# Nanobody variants against pyocin activator protein PrtN

The target is the pyocin activator protein PrtN from Gammaproteobacteria.

Target sequence: MKMNDVEVLTVALEGDLLKLHGPIMTGDHLLKALGYASQEALRQSIVRNTVPVPVFKMEKRRGYFVLVKDVANYLAQRRYAIKAGGSYID

Starting nanobody, numbered sequentially along the chain: QWQLVESGGGLVQAGGSLRLSCTASGFTIGDFGVGWYRQTAGNEREWVAFINSVGRILYADSVKGRFTISRDNAKNTVYLQMNSLKPEDTAVYYCAAFSTLRGLTSWGQGTPVTVSS

The two are predicted to dock like this:
Amino acid sequence: MKMNDVEVLTVALEGDLLKLHGPIMTGDHLLKALGYASQEALRQSIVRNTVPVPVFKMEKRRGYFVLVKDVANYLAQRRYAIKAGGSYID
Amino acid sequence: QWQLVESGGGLVQAGGSLRLSCTASGFTIGDFGVGWYRQTAGNEREWVAFINSVGRILYADSVKGRFTISRDNAKNTVYLQMNSLKPEDTAVYYCAAFSTLRGLTSWGQGTPVTVSS
């Protein structure tokens, strides 16, 4: 079942990312996880509302943050979009 | 050398129970997501249950409420408790350990389970 495959991969990725980063990602880890070349590229994506996951700020912290849960879900869905379609649509 | 060994399979009557074990050697099973899968002749392996590296658990709808996955890190072992077994649960059961970020997968050799009516 294709939905089960996405759900299992999401939970597997979430576990692995939680061990590495805790519940949030920021800085270079955020950029690499979502494929942004720089903080400026991320800022432009935020302005254009094209970031594929919710982005937030934290009090007394510089930069942008995302939840590991949201990153895991996004990556799992993208992984199976390739398999389901047999080709990329981006 | 990384290995996973399944055990605990056998013949059981419908309504019965079995506990499968998946023991790792050469690596720490708690660092990985671990899934149970099953396969009948001529079919693809079917996912059954999964426990991730931080203890989150998922079940396939067909086994939910009857099967329980658990992990004992001291014994480097993941278990599958199978209750209220049905003939359609007959299969070879495999465990697999995954590191999605490291691109690593390790499979056991399987343990056969037969549920007679």

All structures and outcomes here are computed: a prediction, not an experiment, decides how each variant ranks.

## CDR2 against target Val8 and Val11

The first variant changes leucine 58 to lysine in the binder's CDR2, where the leucine rests against Glu7, Val8 and Val11 of a target helix. Predicted affinity is far lower than for the starting design, which remains the baseline. No reliable pose emerges. Although lysine could in principle pair with Glu7, its charge probably suits the two valines poorly.

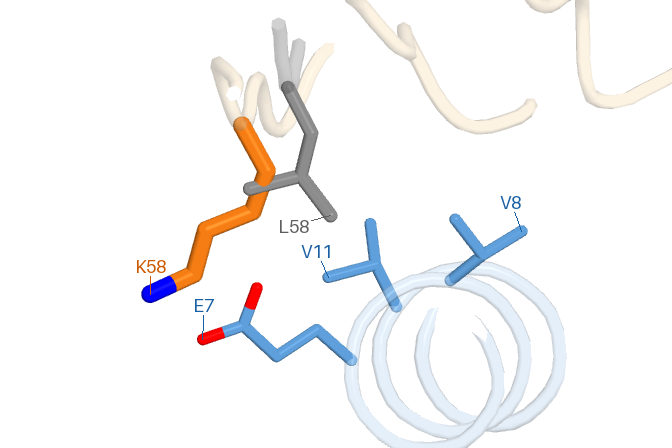
Binder leucine 58 to lysine beside target Glu7, Val8 and Val11, with the old side chain gray, the new one orange and target residues blue. Each close-up shows one of several predicted models, with close polar atoms joined by dashes; some don't hold up in repeat predictions, and the text doesn't count them.

Also in CDR2, phenylalanine 50 to serine replaces a ring that covers target Val8, Val11 and Ala12. This variant ranks far lower and cannot be placed on the target with confidence. A small polar side chain presumably leaves that hydrophobic patch without a partner.

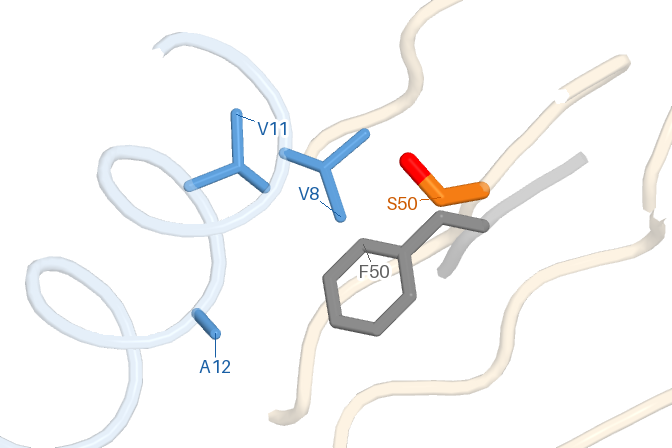
Binder phenylalanine 50 to serine, with target Val8, Val11 and Ala12.

The next variant pairs phenylalanine 50 to methionine with serine 53 to valine. The ring covers the patch just described, while the serine hydrogen-bonds to target Asp16 and the Gly15 backbone and leans on Lys19. Predicted affinity is higher, and both changes enter the baseline.

Met50 lies against target Val8 and Val11, and Val53 against Gly15 and Lys19. Elsewhere, binder Phe98 reaches target Ala12, binder Gly30 loses its backbone hydrogen bond to Lys19, and binder Val54 leaves Gly15. Nonpolar packing may compensate for the lost hydrogen bonds, but neither change can be credited alone.

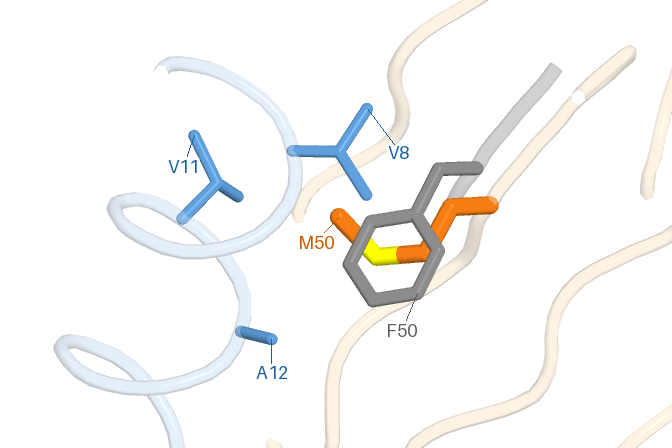
Binder phenylalanine 50 to methionine, with target Val8, Val11 and Ala12.

## The leucines toward either end of the site

In CDR3, leucine 101 to phenylalanine enlarges a side chain that sits against target Asp16, Leu17 and Leu20. The variant ranks lower, so the leucine stays. The ring touches the same residues, and the contacts alone do not explain the drop.

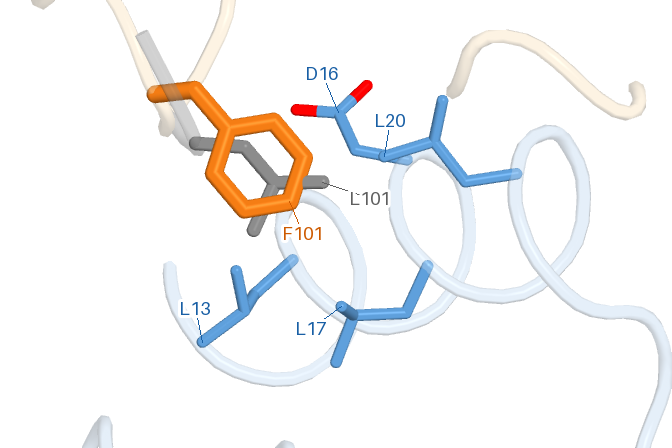
Binder leucine 101 to phenylalanine among target Leu13, Asp16, Leu17 and Leu20.

Back in CDR2, leucine 58 to threonine shortens the side chain that meets target Glu7, Val8 and Val11. Predicted affinity is much lower, and there is no trustworthy pose to inspect. Threonine is uncharged, so taken with the lysine result, this suggests that the position needs leucine's reach and nonpolar surface.

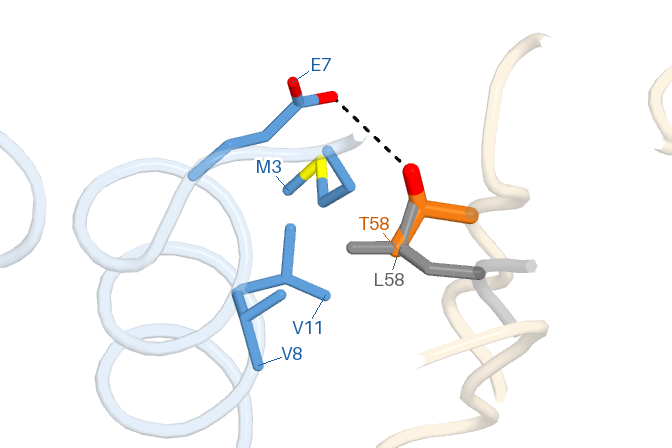
Binder leucine 58 to threonine, with target Met3, Glu7, Val8 and Val11.

## CDR3 near target Ala12 and Asp16

Phenylalanine 98 to valine removes a CDR3 ring that touches target Ala12. This variant ranks higher and becomes the baseline. Val98 has no consistent contact with the target, and binder Val53 loses its contact with target Gly15, so the contacts do not account for the gain. One possibility is that a smaller residue lets the loop settle more comfortably.

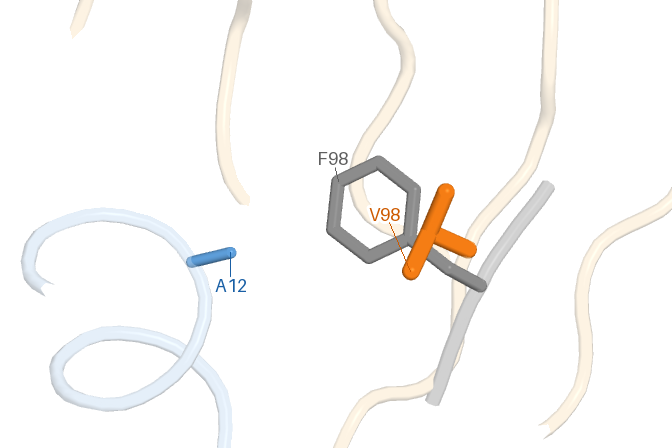
Binder phenylalanine 98 to valine, with target Ala12.

Next door, serine 99 to glycine strips the side chain from a residue that only grazes target Asp16. Predicted affinity is lower, and the baseline stands. Gly99 is just as marginal a contact. Binder Glu44 gains a salt bridge to target Lys2, but binder Val54 and Thr100 come away from target Leu18 and Ala12, respectively. Glycine may loosen the loop at the expense of nearby packing.

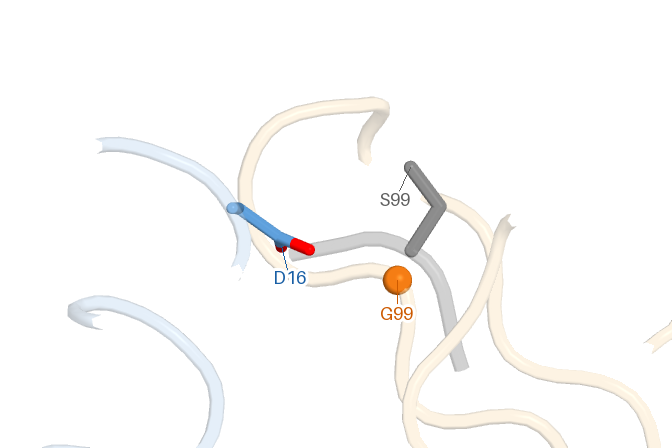
Binder serine 99 to glycine, with target Asp16.

Serine 99 to threonine adds a methyl group to the same residue at the fringe of target Asp16. It too ranks lower. Thr99 brushes target Leu9 and Arg79, and contacts shift across the site. Binder Val54, Val98 and Thr100 gain packing against target Gly15, Ala12 and Asp16, respectively, while binder Met50 loses Ala12, Val54 loses Leu18 and Thr100 loses Leu13. Branching close to the backbone may push the binder into a less favorable seat.

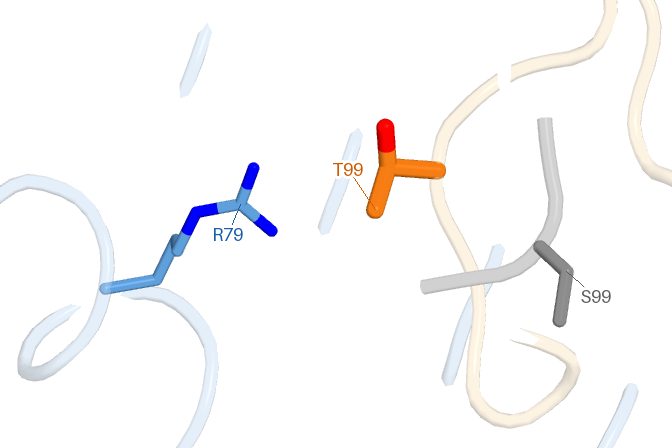
Binder serine 99 to threonine, with the old binder laid onto the new pose and target Arg79 drawn.

Valine 53 to serine in CDR2 comes together with threonine 100 to valine in CDR3. In the baseline, Val53 touches target Lys19, while Thr100 lies against Ala12 and Leu13 and hydrogen-bonds to Asp16 through both backbone and side chain. For the pair, predicted affinity is lower, and neither change is kept.

Ser53 hydrogen-bonds to the target Gly15 backbone and still meets Lys19. Val100 contacts target Leu9, Ala12 and Leu13 but holds Asp16 by the backbone bond alone. Binder Leu101 adds a contact with Leu13 and its own backbone bond to Asp16. Losing the threonine hydroxyl is a plausible cost, though it cannot be separated from the change at 53.

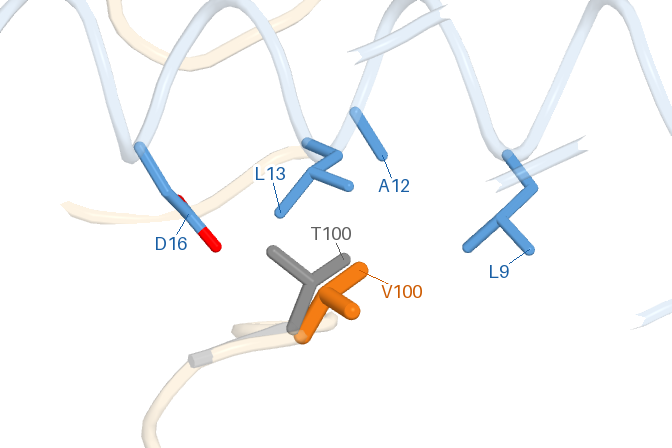
Binder threonine 100 to valine, with target Leu9, Ala12, Leu13 and Asp16.

Another variant combines asparagine 52 to aspartate with threonine 100 to serine. Asn52, in CDR2, rests on target Val11 and hydrogen-bonds to its backbone, and Thr100 engages Ala12, Leu13 and Asp16 as before. The combination ranks far lower and gives no dependable pose. Charged aspartate cannot donate a hydrogen bond as the amide can, and serine lacks threonine's methyl group. Either or both could be responsible.

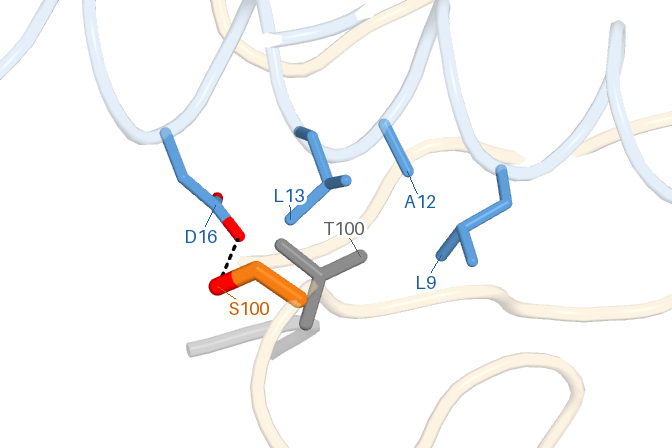
Binder threonine 100 to serine, with target Leu9, Ala12, Leu13 and Asp16.

## CDR2 along the target helix

Asparagine 52 to proline, made on its own, replaces the amide that bonds to the backbone of target Val11. Predicted affinity is lower, so Asn52 remains. Proline still touches Val11, but the hydrogen bond is gone. Binder Met50 also loses Val11, and binder Arg56 loses its salt bridge to target Glu14. The asparagine probably helps hold this whole stretch of CDR2 against the helix.

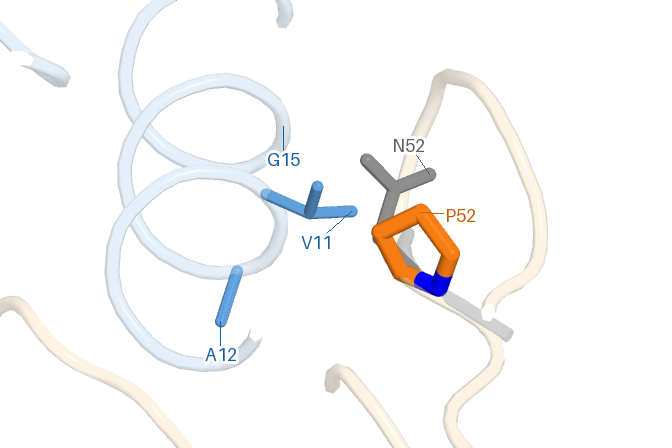
Binder asparagine 52 to proline, with target Val11, Ala12 and Gly15.

Arginine 56 to histidine alters the residue that forms that salt bridge with target Glu14 and also lies against Val11. The result ranks lower than the baseline. His56 only skims target Val11, Glu14 and Leu18, although binder Asn52 gains a contact with Gly15. Shorter and mostly neutral, histidine likely supplies neither the reach nor the charge of arginine.

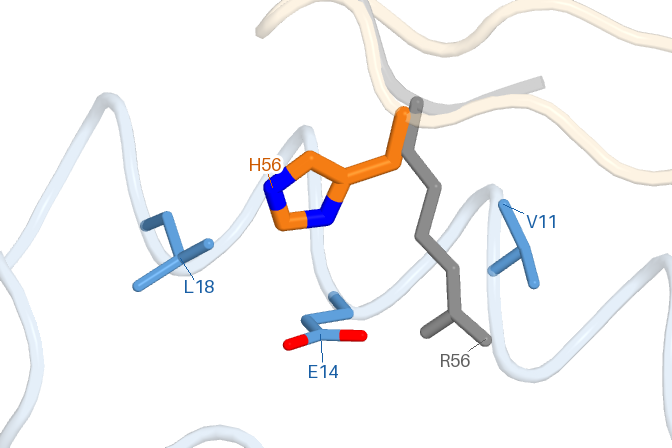
Binder arginine 56 to histidine, with target Val11, Glu14 and Leu18.

Valine 53 to tryptophan puts a large ring system where the valine meets target Lys19. Predicted affinity is far lower, and the binder's placement becomes uncertain. This position lies close to target Gly15, where the absence of a side chain lets the loop approach the helix. Serine and valine both fit there, whereas tryptophan is probably too bulky.

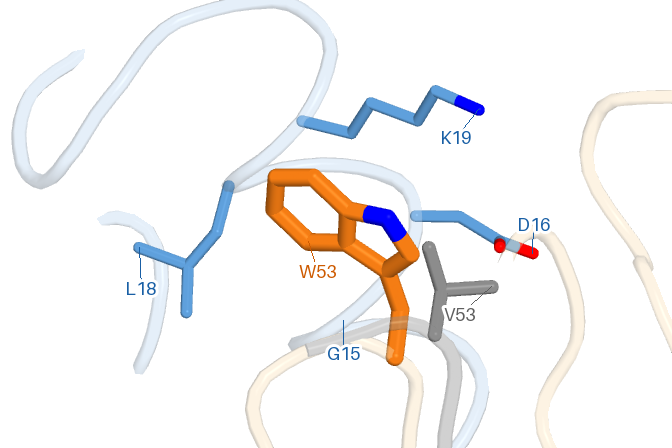
Binder valine 53 to tryptophan, with target Gly15, Asp16, Leu18 and Lys19.

Asparagine 52 to arginine is tried together with leucine 58 to isoleucine. Asn52 supplies the hydrogen bond to target Val11, and Leu58 in this baseline contacts Glu7 and Val11. The variant ranks much lower, with no convincing pose. Arginine may be too long for the asparagine's place, and isoleucine branches differently from leucine, but their separate effects are unknown.

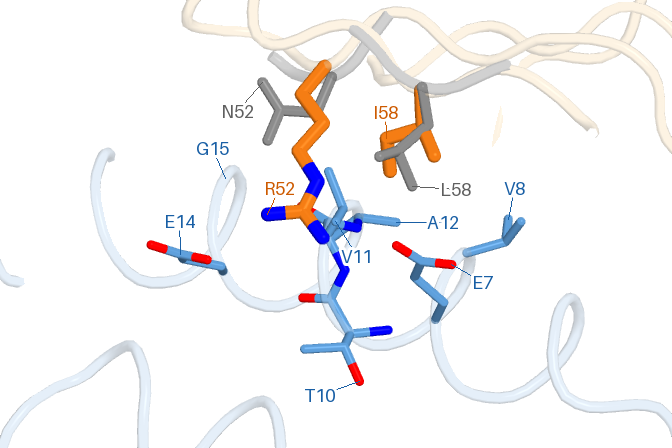
Binder asparagine 52 to arginine and leucine 58 to isoleucine, laid onto the earlier design's pose, with target residues including Glu7, Val8, Val11 and Glu14.

## CDR3 beside target Asp16

Serine 99 to histidine brings an imidazole ring to the position that lightly touches target Asp16. Predicted affinity is higher, and His99 joins the baseline. The histidine itself still only grazes Asp16, while binder Val53 regains its contact with target Gly15. The contacts offer little explanation. Since glycine and threonine also alter packing elsewhere, this position may act indirectly, through how the loops sit.

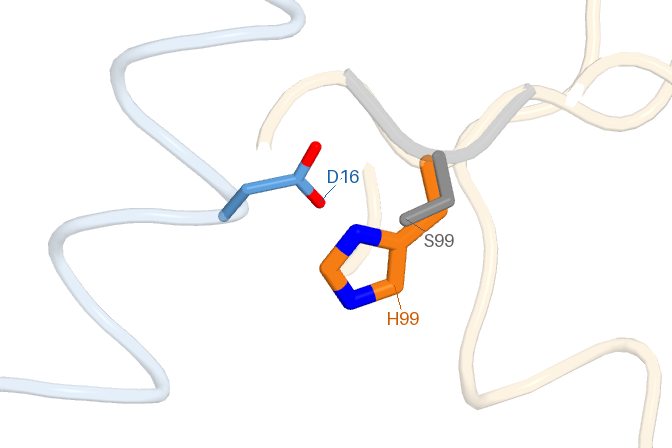
Binder serine 99 to histidine, with target Asp16.

Threonine 100 to leucine replaces the residue that nestles against target Ala12 and Leu13 and bonds to Asp16 through backbone and hydroxyl. This variant ranks far lower, and the threonine stays. Leu100 keeps the packing and the backbone bond but loses the side-chain bond. That points to the hydroxyl as important, though the extra bulk may also hurt.

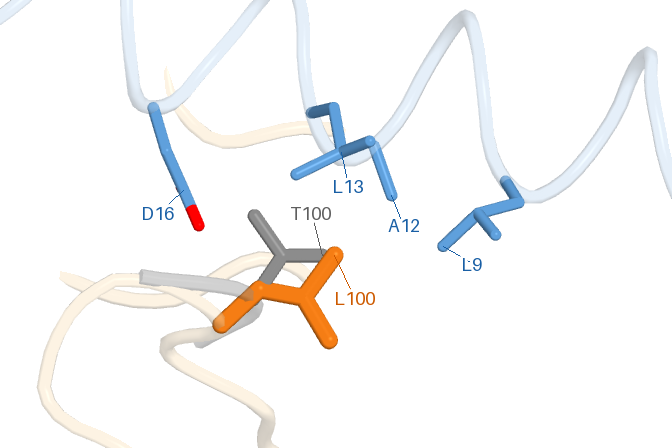
Binder threonine 100 to leucine, with target Leu9, Ala12, Leu13 and Asp16.

Threonine 100 to methionine places a flexible, unbranched chain at the same junction of target Ala12, Leu13 and Asp16. Again predicted affinity is far lower. Met100 retains the packing and backbone bond and reaches target Leu9, while binder Leu101 picks up target Leu20. Added hydrophobic contact apparently cannot make up for a compact residue that gives the Asp16 carboxylate a hydroxyl partner.

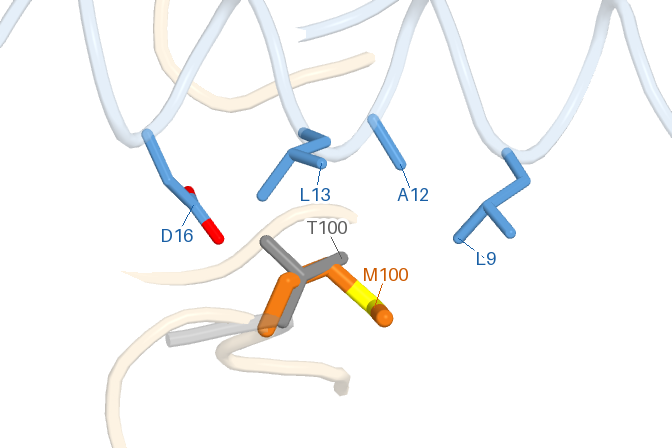
Binder threonine 100 to methionine, with target Leu9, Ala12, Leu13 and Asp16.

## The interface as a whole

The best design of the series carries phenylalanine 50 to methionine, serine 53 to valine, phenylalanine 98 to valine and serine 99 to histidine. Its predicted affinity is far higher than that of the starting design, and its interface is modelled with confidence.

Final sequence: QWQLVESGGGLVQAGGSLRLSCTASGFTIGDFGVGWYRQTAGNEREWVAMINVVGRILYADSVKGRFTISRDNAKNTVYLQMNSLKPEDTAVYYCAAVHTLRGLTSWGQGTPVTVSS

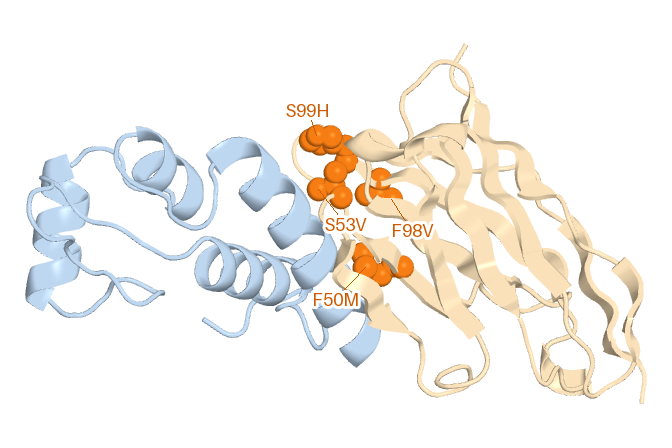
The whole final complex, with the target pale blue, the binder pale orange and the side chains that differ from the start as orange spheres.

The predictions favor a binder that covers the helical face from target Asn4 to Leu20 with well-fitted nonpolar side chains. At one end, binder framework residue Trp47 meets target Asn4 and Val8, Leu58 meets Glu7 and Val11, and Met50 covers Val11 and Ala12. Farther along, binder Val53 sits against target Gly15 and Lys19, Val54 against Leu18, and Leu101 against Asp16 and Leu17.

They also favor specific polar partners. Binder Thr100 has the clearest support, with a small side chain that packs while its hydroxyl and backbone both bond to target Asp16. The binder's Asn52 amide suits the backbone of target Val11, and its long, positive Arg56 suits Glu14. Binder Asp31 pairs with target Lys19, though no variant tests it. At binder positions 98 and 99, valine and histidine are preferred despite making little direct contact.

On the binder, the predictions argue against lysine or threonine at 58, serine at 50, large rings at 53 or 101, and glycine or threonine at 99. They also disfavor giving up the amide at 52, the charge at 56 or the hydroxyl at 100.